Q: A tryptophan stands out on a strand of this target, a DUF4031 domain-containing protein from Actinomycetes. How does the starting 92-residue minibinder meet it?

Target: MTLYIDPPNWPGHGRMWSHLVSDVSFEELHAGAAAIGCPPRAFDGDHYDIPAERYADAVAAGAVEVGSKELVQRLTAAGLRRPKGRPRA

Starting binder: MSRDEVLRRIARAIEAQPKLPDAAFWIDLYRLVGENRDRLSEDDLRALRARFLRRVRPLVTDEVDEERFRHFEAAWDELIEIVREAARRRAQ

Backbone model:
């Protein structure tokens, strides 16, 4: 099981954010996020929102650091990509 | 810091961006605006926002960059609200 995380370069709500994803399944993602201590409410469609303060903990737990473009490429290739604000087909 | 010093520092940071802004830019910006919210006006922030968007827009090259850019726009709206809220509190 390998999860992927991008650098915390996304501003919001006065803080910086990363995204934690799986390129296998949402089941893998939920299990890995729980093991890191992410609350279920941090899940948003195809990823968990990770505040910058917890980024190092996620990497220490085994999340592989990738750029945001590669993260989206992996989600897309796995068929897990759920762009925010788009209706489901 | 005076209002003018804060505005010059933010403007320099905006103009120094060689690529899409990273965490260091945003952390410093949130800190500066938050610490100086009683010295800054909404119009000050709107001018800086316009300057930022003009500087950064040409650096956007793909769909992921477009999504980050939308987050940048929203972050500026949050910064403007910090200053508006501070001004509203002073008016009570």

A: That is target W10, flanked by E67, R68 and H71 of binder helix 4. The same helix reaches target P11, H13 and a helical patch around K69, while binder helix 2 lies along target N9, P11, G14 and M16. All structures here are computed, and each replacement's effect is inferred from a predicted interface rather than measured.

Q: What does E78I do in binder helix 4?

A: It is predicted to weaken binding greatly. E78 hydrogen-bonds to the backbone of target H13, which an isoleucine side chain cannot do. The variant has no reliable placement, so its contacts are unknown.

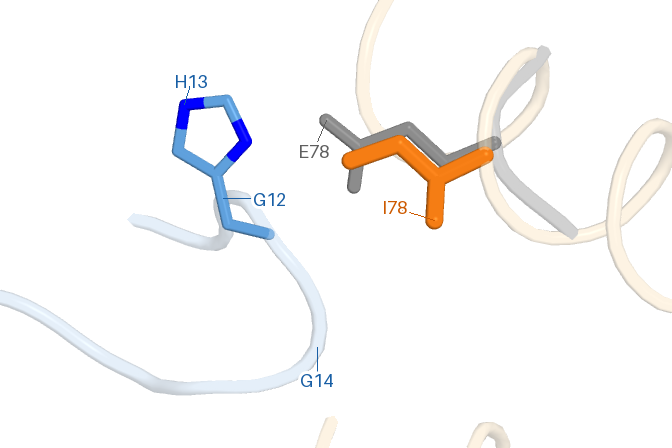
E78I overlaid on the earlier pose, with the old side chain gray, the new one orange and target G12, H13 and G14 blue. The close-ups each come from a single predicted structure, whose polar contacts are dashed; the discussion ignores those that don't recur across predictions.

Q: And W26V, in helix 2?

A: Affinity is expected to fall sharply. W26 rests against target P11 and M16, and valine is probably too short to span them. No dependable pose emerges.

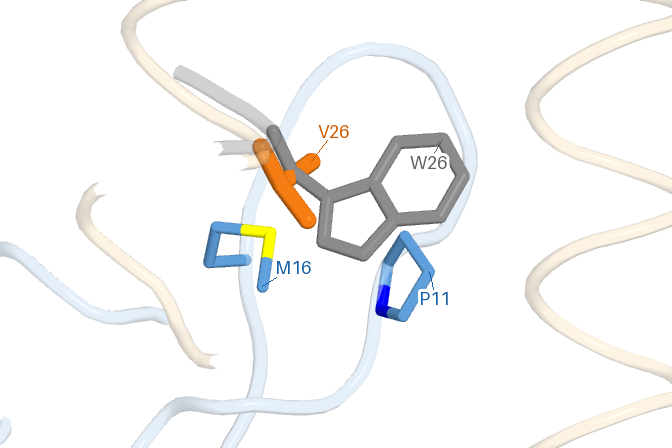
W26V beside target P11 and M16.

Q: How about E78L?

A: It is computed to be strongly unfavorable. As with isoleucine, the docking becomes uncertain, suggesting that a hydrophobic side chain suits the polar backbone around target H13 poorly.

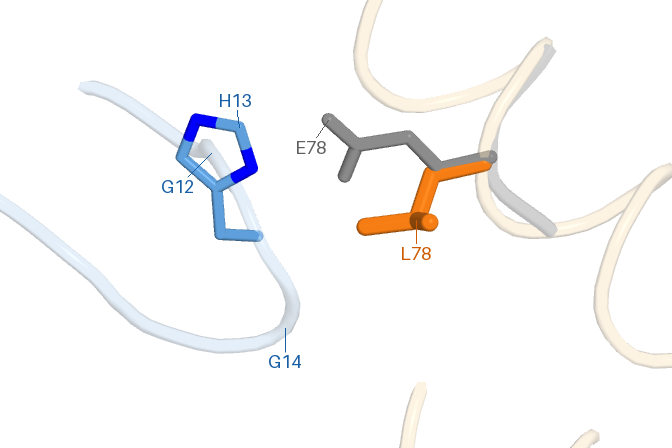
E78L on the earlier pose, near target G12, H13 and G14.

Q: What about W26A+Y30K+E67N+F72G?

A: This variant is predicted to diminish binding severely. It removes three rings that touch target P11, G14 and M16 between them, and alters a neighbor of target W10. Lost aromatic surface may explain why it cannot be placed, but no replacement is isolated.

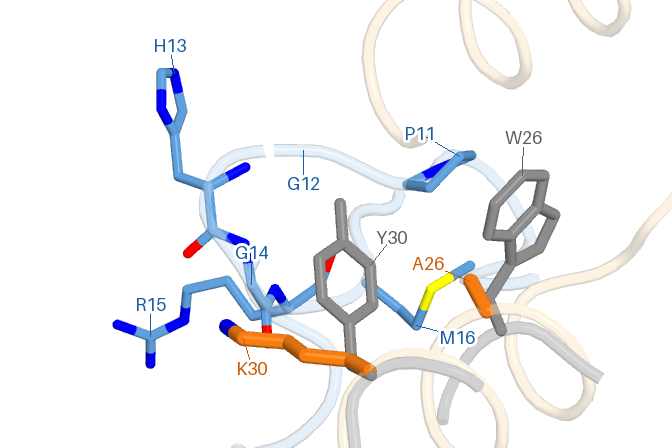
Y30K and W26A on the earlier pose, along target P11 through M16.

Q: And Y30W, in helix 2?

A: It is predicted to strengthen binding and becomes the running best. Tyrosine reaches only target G14, whereas tryptophan also meets P11, R15 and M16. Its larger ring system plausibly covers this turn more fully.

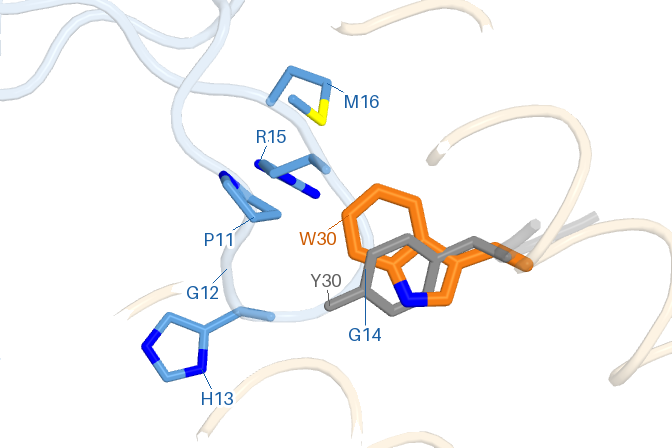
Y30W beside target P11 through M16.

Q: On that background, what does P21T+V64R+R68H+E78K do?

A: It is expected to reduce affinity greatly. In the running best, binder P21 grazes target N9, V64 meets the helical patch, R68 engages N9 and W10, and E78 bonds to H13. The variant has no trustworthy pose. Arginine near target K69 could be repelled, though any of these replacements may contribute.

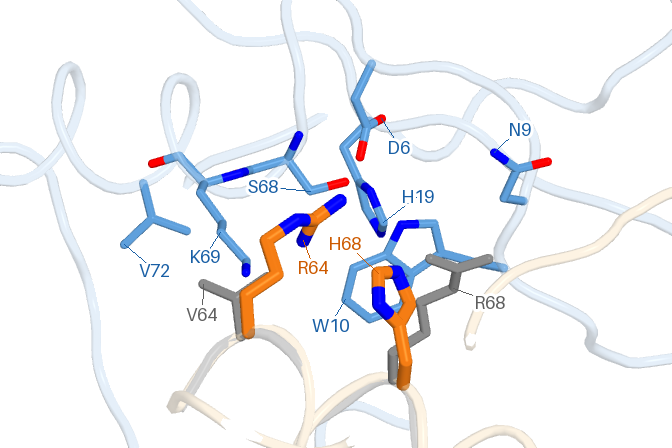
V64R and R68H on the earlier pose, near target N9, W10, S68, K69 and V72.

Q: How does W30R+V64A+E67Q+F72M fare?

A: Binding is predicted to weaken drastically. The replacements disturb the binder's cover over target P11 and M16, its contact with the helical patch, and E67's salt bridge to target R81. Without a credible new pose, their shares remain unclear.

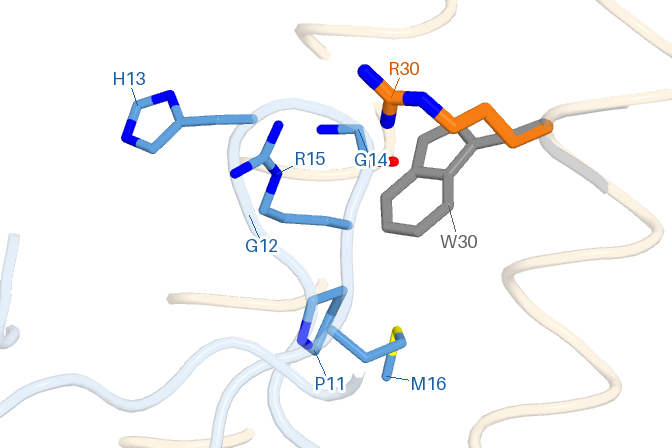
W30R on the earlier pose, facing target P11 through M16.

Q: What of D28E, in helix 2?

A: Predicted binding is essentially unchanged, so D28 stays. Neither acidic side chain keeps in touch with the target.

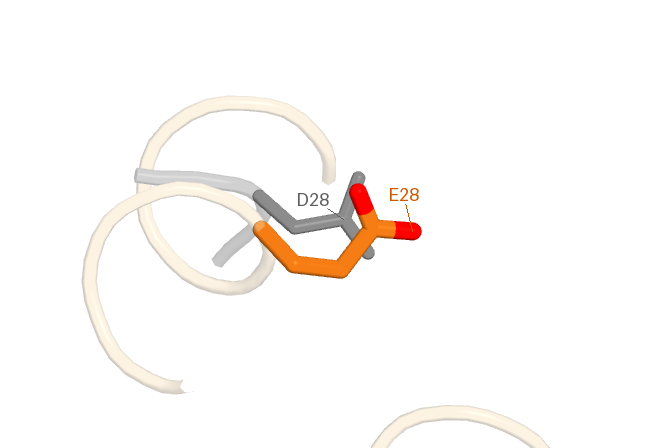
D28E, with no target residue close enough to draw.

Q: And A11R+P18K+I27L+L59Y in the binder?

A: Together they are predicted to boost binding, and all enter the running best. L27 touches target M16 as isoleucine does, while the other positions, in helix 1, a loop and helix 3, make no lasting target contact before or after. Binder E78 gains a hydrogen bond to target H13, but no single replacement can take the credit.

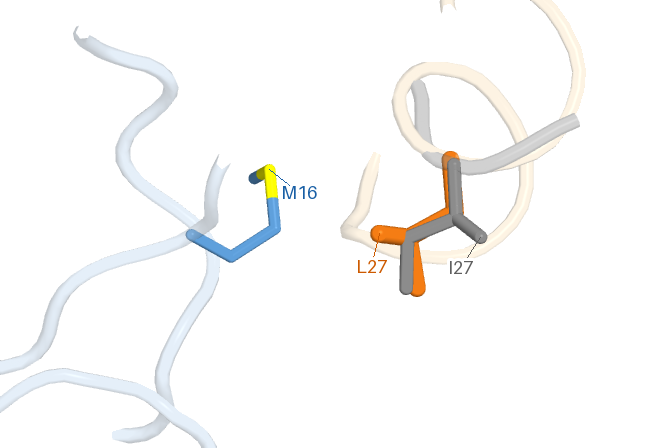
I27L next to target M16.

Q: What does R68Q do in helix 4?

A: It is expected to enhance affinity and is carried forward. Both residues hydrogen-bond to the backbone of target N9 and lie against W10, so the contacts do not explain the gain. Shedding positive charge near a site rich in basic residues might help.

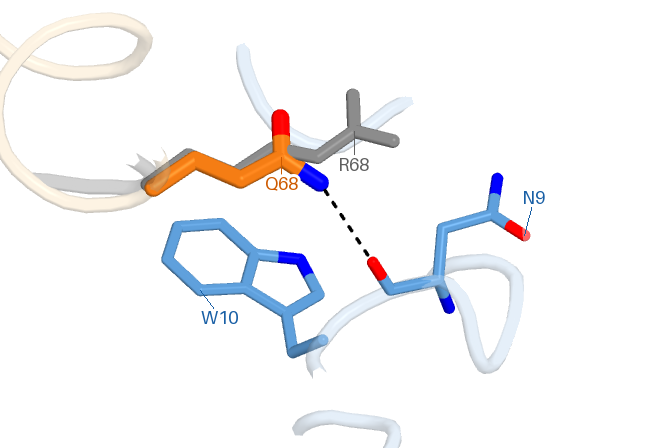
R68Q beside target N9 and W10.

Q: How about V64Y+D65K+E67R+E78D?

A: The combination is computed to be highly unfavorable. Binder D65 forms a salt bridge with target K69, which lysine would presumably repel. The residues facing target V72, W10 and H13 change too, and the variant's placement is unresolved, so the cause is uncertain.

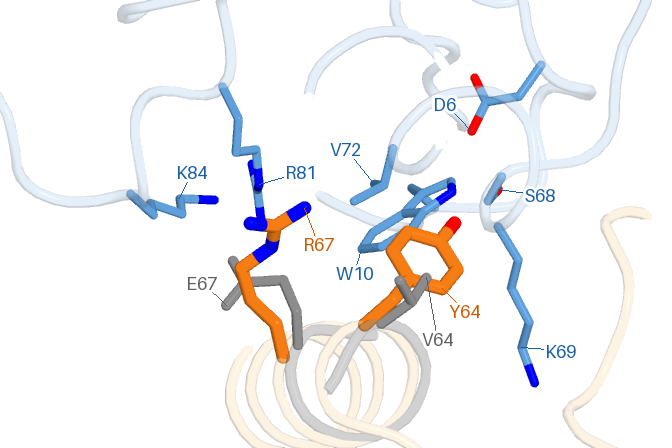
V64Y and E67R on the earlier pose, near target W10, K69, V72 and R81.

Q: And Q68N?

A: It is predicted to diminish binding. Asparagine still touches target W10 but loses the hydrogen bond to the N9 backbone, probably because it is one methylene shorter. A new contact between binder H71 and target P11 apparently does not compensate.

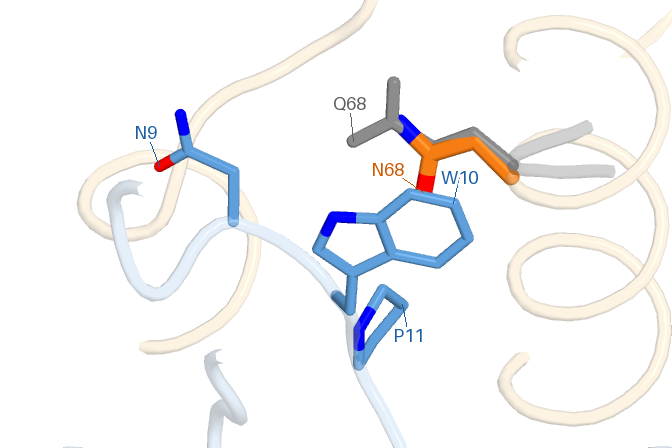
Q68N with target N9, W10 and P11.

Q: What happens with H71I, a turn further along?

A: Expected affinity stays about level, and H71 is retained. Isoleucine keeps the contact with target W10 and adds P11, while binder W30 and E78 both reach target G12. More contacts need not improve the prediction.

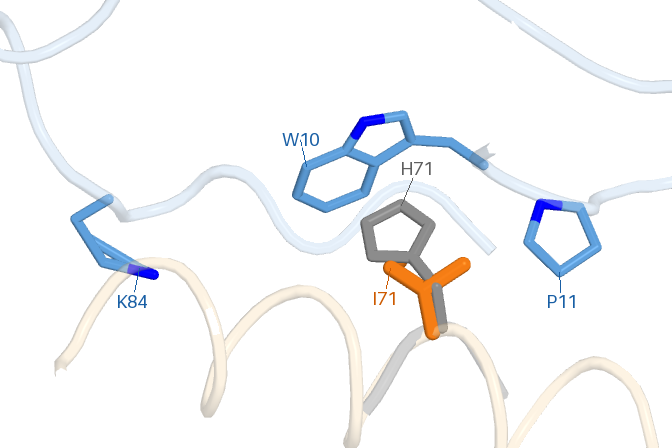
H71I near target W10, P11 and K84.

Q: What about V64A alone?

A: It is predicted to weaken binding sharply. Valine nestles among target W10, S68, K69 and V72, whereas alanine reaches only K69. The branched side chain seems to fill the space between the target's tryptophan and its helix.

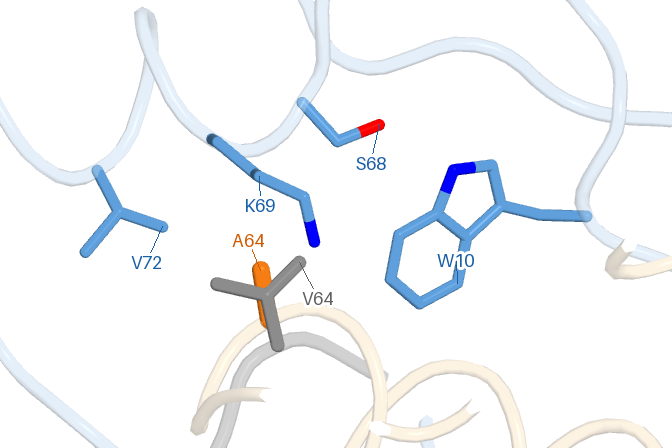
V64A among target W10, S68, K69 and V72.

Q: And W26Y?

A: A large reduction in affinity is expected. Tyrosine retains target P11 and M16, adds G14 and R15, and hydrogen-bonds to the G14 backbone. Binder H71 and E78 also gain contacts. However, binder W30 loses target P11, R15 and M16 while picking up H13, so W26 may matter partly by positioning its neighbor.

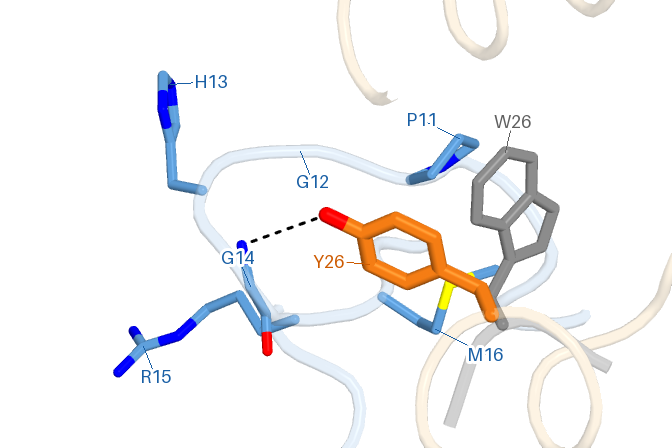
W26Y alongside target P11 through M16.

Q: How does E63Q fare, in helix 4?

A: It is computed to be roughly neutral and is not kept. Glutamate only brushes target R81, and glutamine has no persistent partner, so little seems at stake.

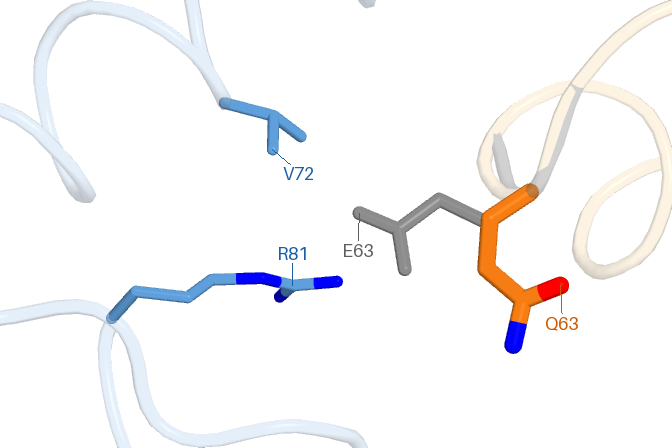
E63Q near target V72 and R81.

Q: What does E78R do?

A: Predicted binding hardly moves, and E78 stays. Arginine gives up the bond to the target H13 backbone and finds no stable substitute, so that bond appears dispensable here. Polarity may be what separates it from isoleucine and leucine, although those variants come from the starting design.

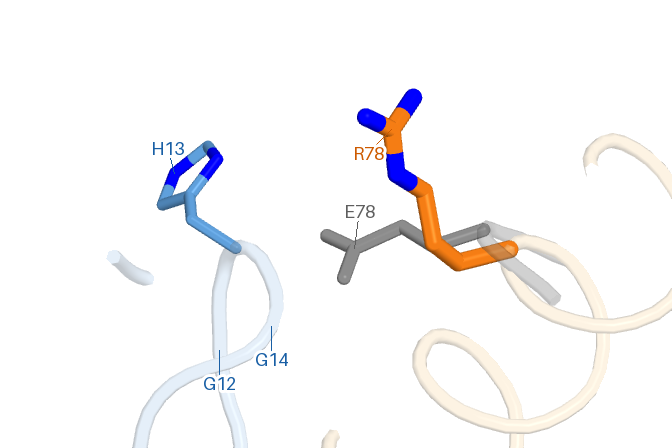
E78R near target G12, H13 and G14.

Q: And D62F+V64G+Q68F+F72Y?

A: This variant is predicted to diminish binding greatly. In the binder loop, F62 touches target K69 and V72 but lacks aspartate's salt bridge to K69. G64 trades valine's packing for a backbone hydrogen bond to target R81. F68 loses the bond to target N9 and spreads over target W10, H19, S68 and V72, while binder Y72 adds W10 to its P11 contact.

The binder shifts, bringing its L20 to target W10 and its E78 to the G14 backbone, but parting D65 from target K69 and E67 from W10. The added rings apparently cannot replace the original fit, though no one replacement is isolated.

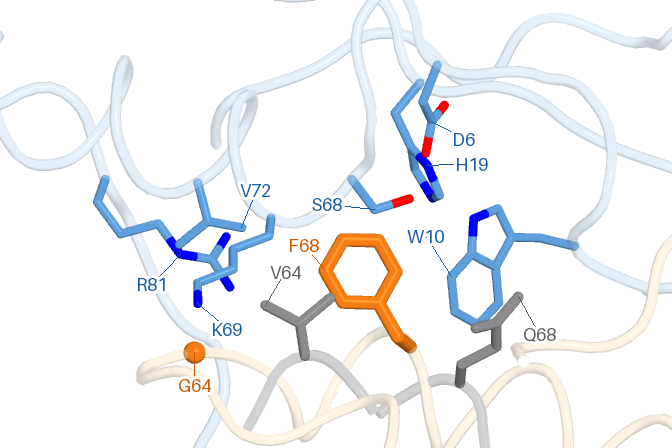
Q68F and V64G near target W10, H19, S68, K69, V72 and R81.

Q: What about H71L?

A: It is computed to be unfavorable. Leucine keeps histidine's contact with target W10 and adds P11, just as isoleucine does with no predicted loss. These contacts do not explain the difference.

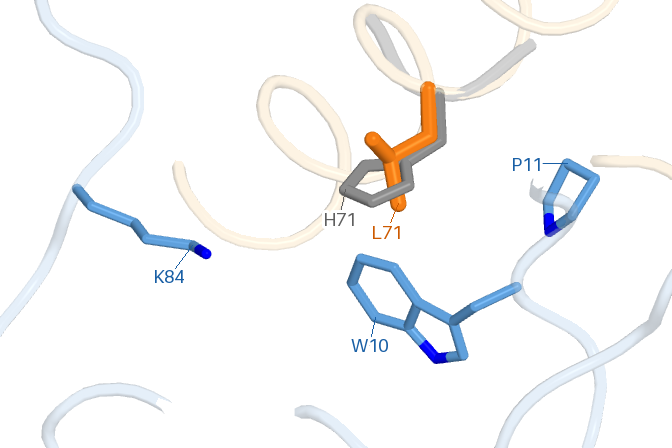
H71L beside target W10, P11 and K84.

Q: Which design is best overall?

A: The one carrying A11R+P18K+I27L+Y30W+L59Y+R68Q, which is predicted to bind far more strongly than the start, with a confidently modelled interface.

Its sequence: MSRDEVLRRIRRAIEAQKKLPDAAFWLDLWRLVGENRDRLSEDDLRALRARFLRRVRPYVTDEVDEEQFRHFEAAWDELIEIVREAARRRAQ

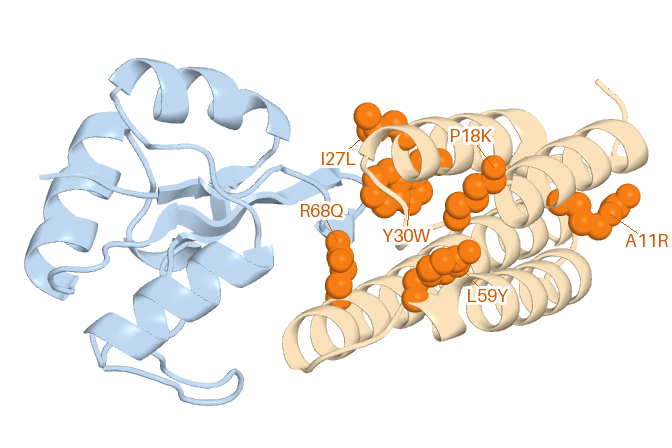
The final complex, with the target pale blue, the binder pale orange and side chains that differ from the start as orange spheres.

Q: What does this target want from a binder?

A: The predictions favor tryptophans at binder positions 26 and 30, covering the target from P11 to M16, with A23 and L27 also against M16. On helix 4, they favor valine at 64 between target W10 and the helical patch, and glutamine at 68, neutral and long enough to reach the N9 backbone. The best design also keeps binder D62 and D65 paired with target K69, E67 and H71 against W10, and F72 and A75 against P11, although of these only H71 is varied alone. Binder position 78 seems to suit a long, charged side chain.

The predictions argue against smaller residues at binder position 26, even tyrosine, and against shortening V64 or Q68. They also disfavor leucine at 71 and isoleucine or leucine at 78. Positive charge facing target K69 looks risky too, though that evidence comes only from combined replacements.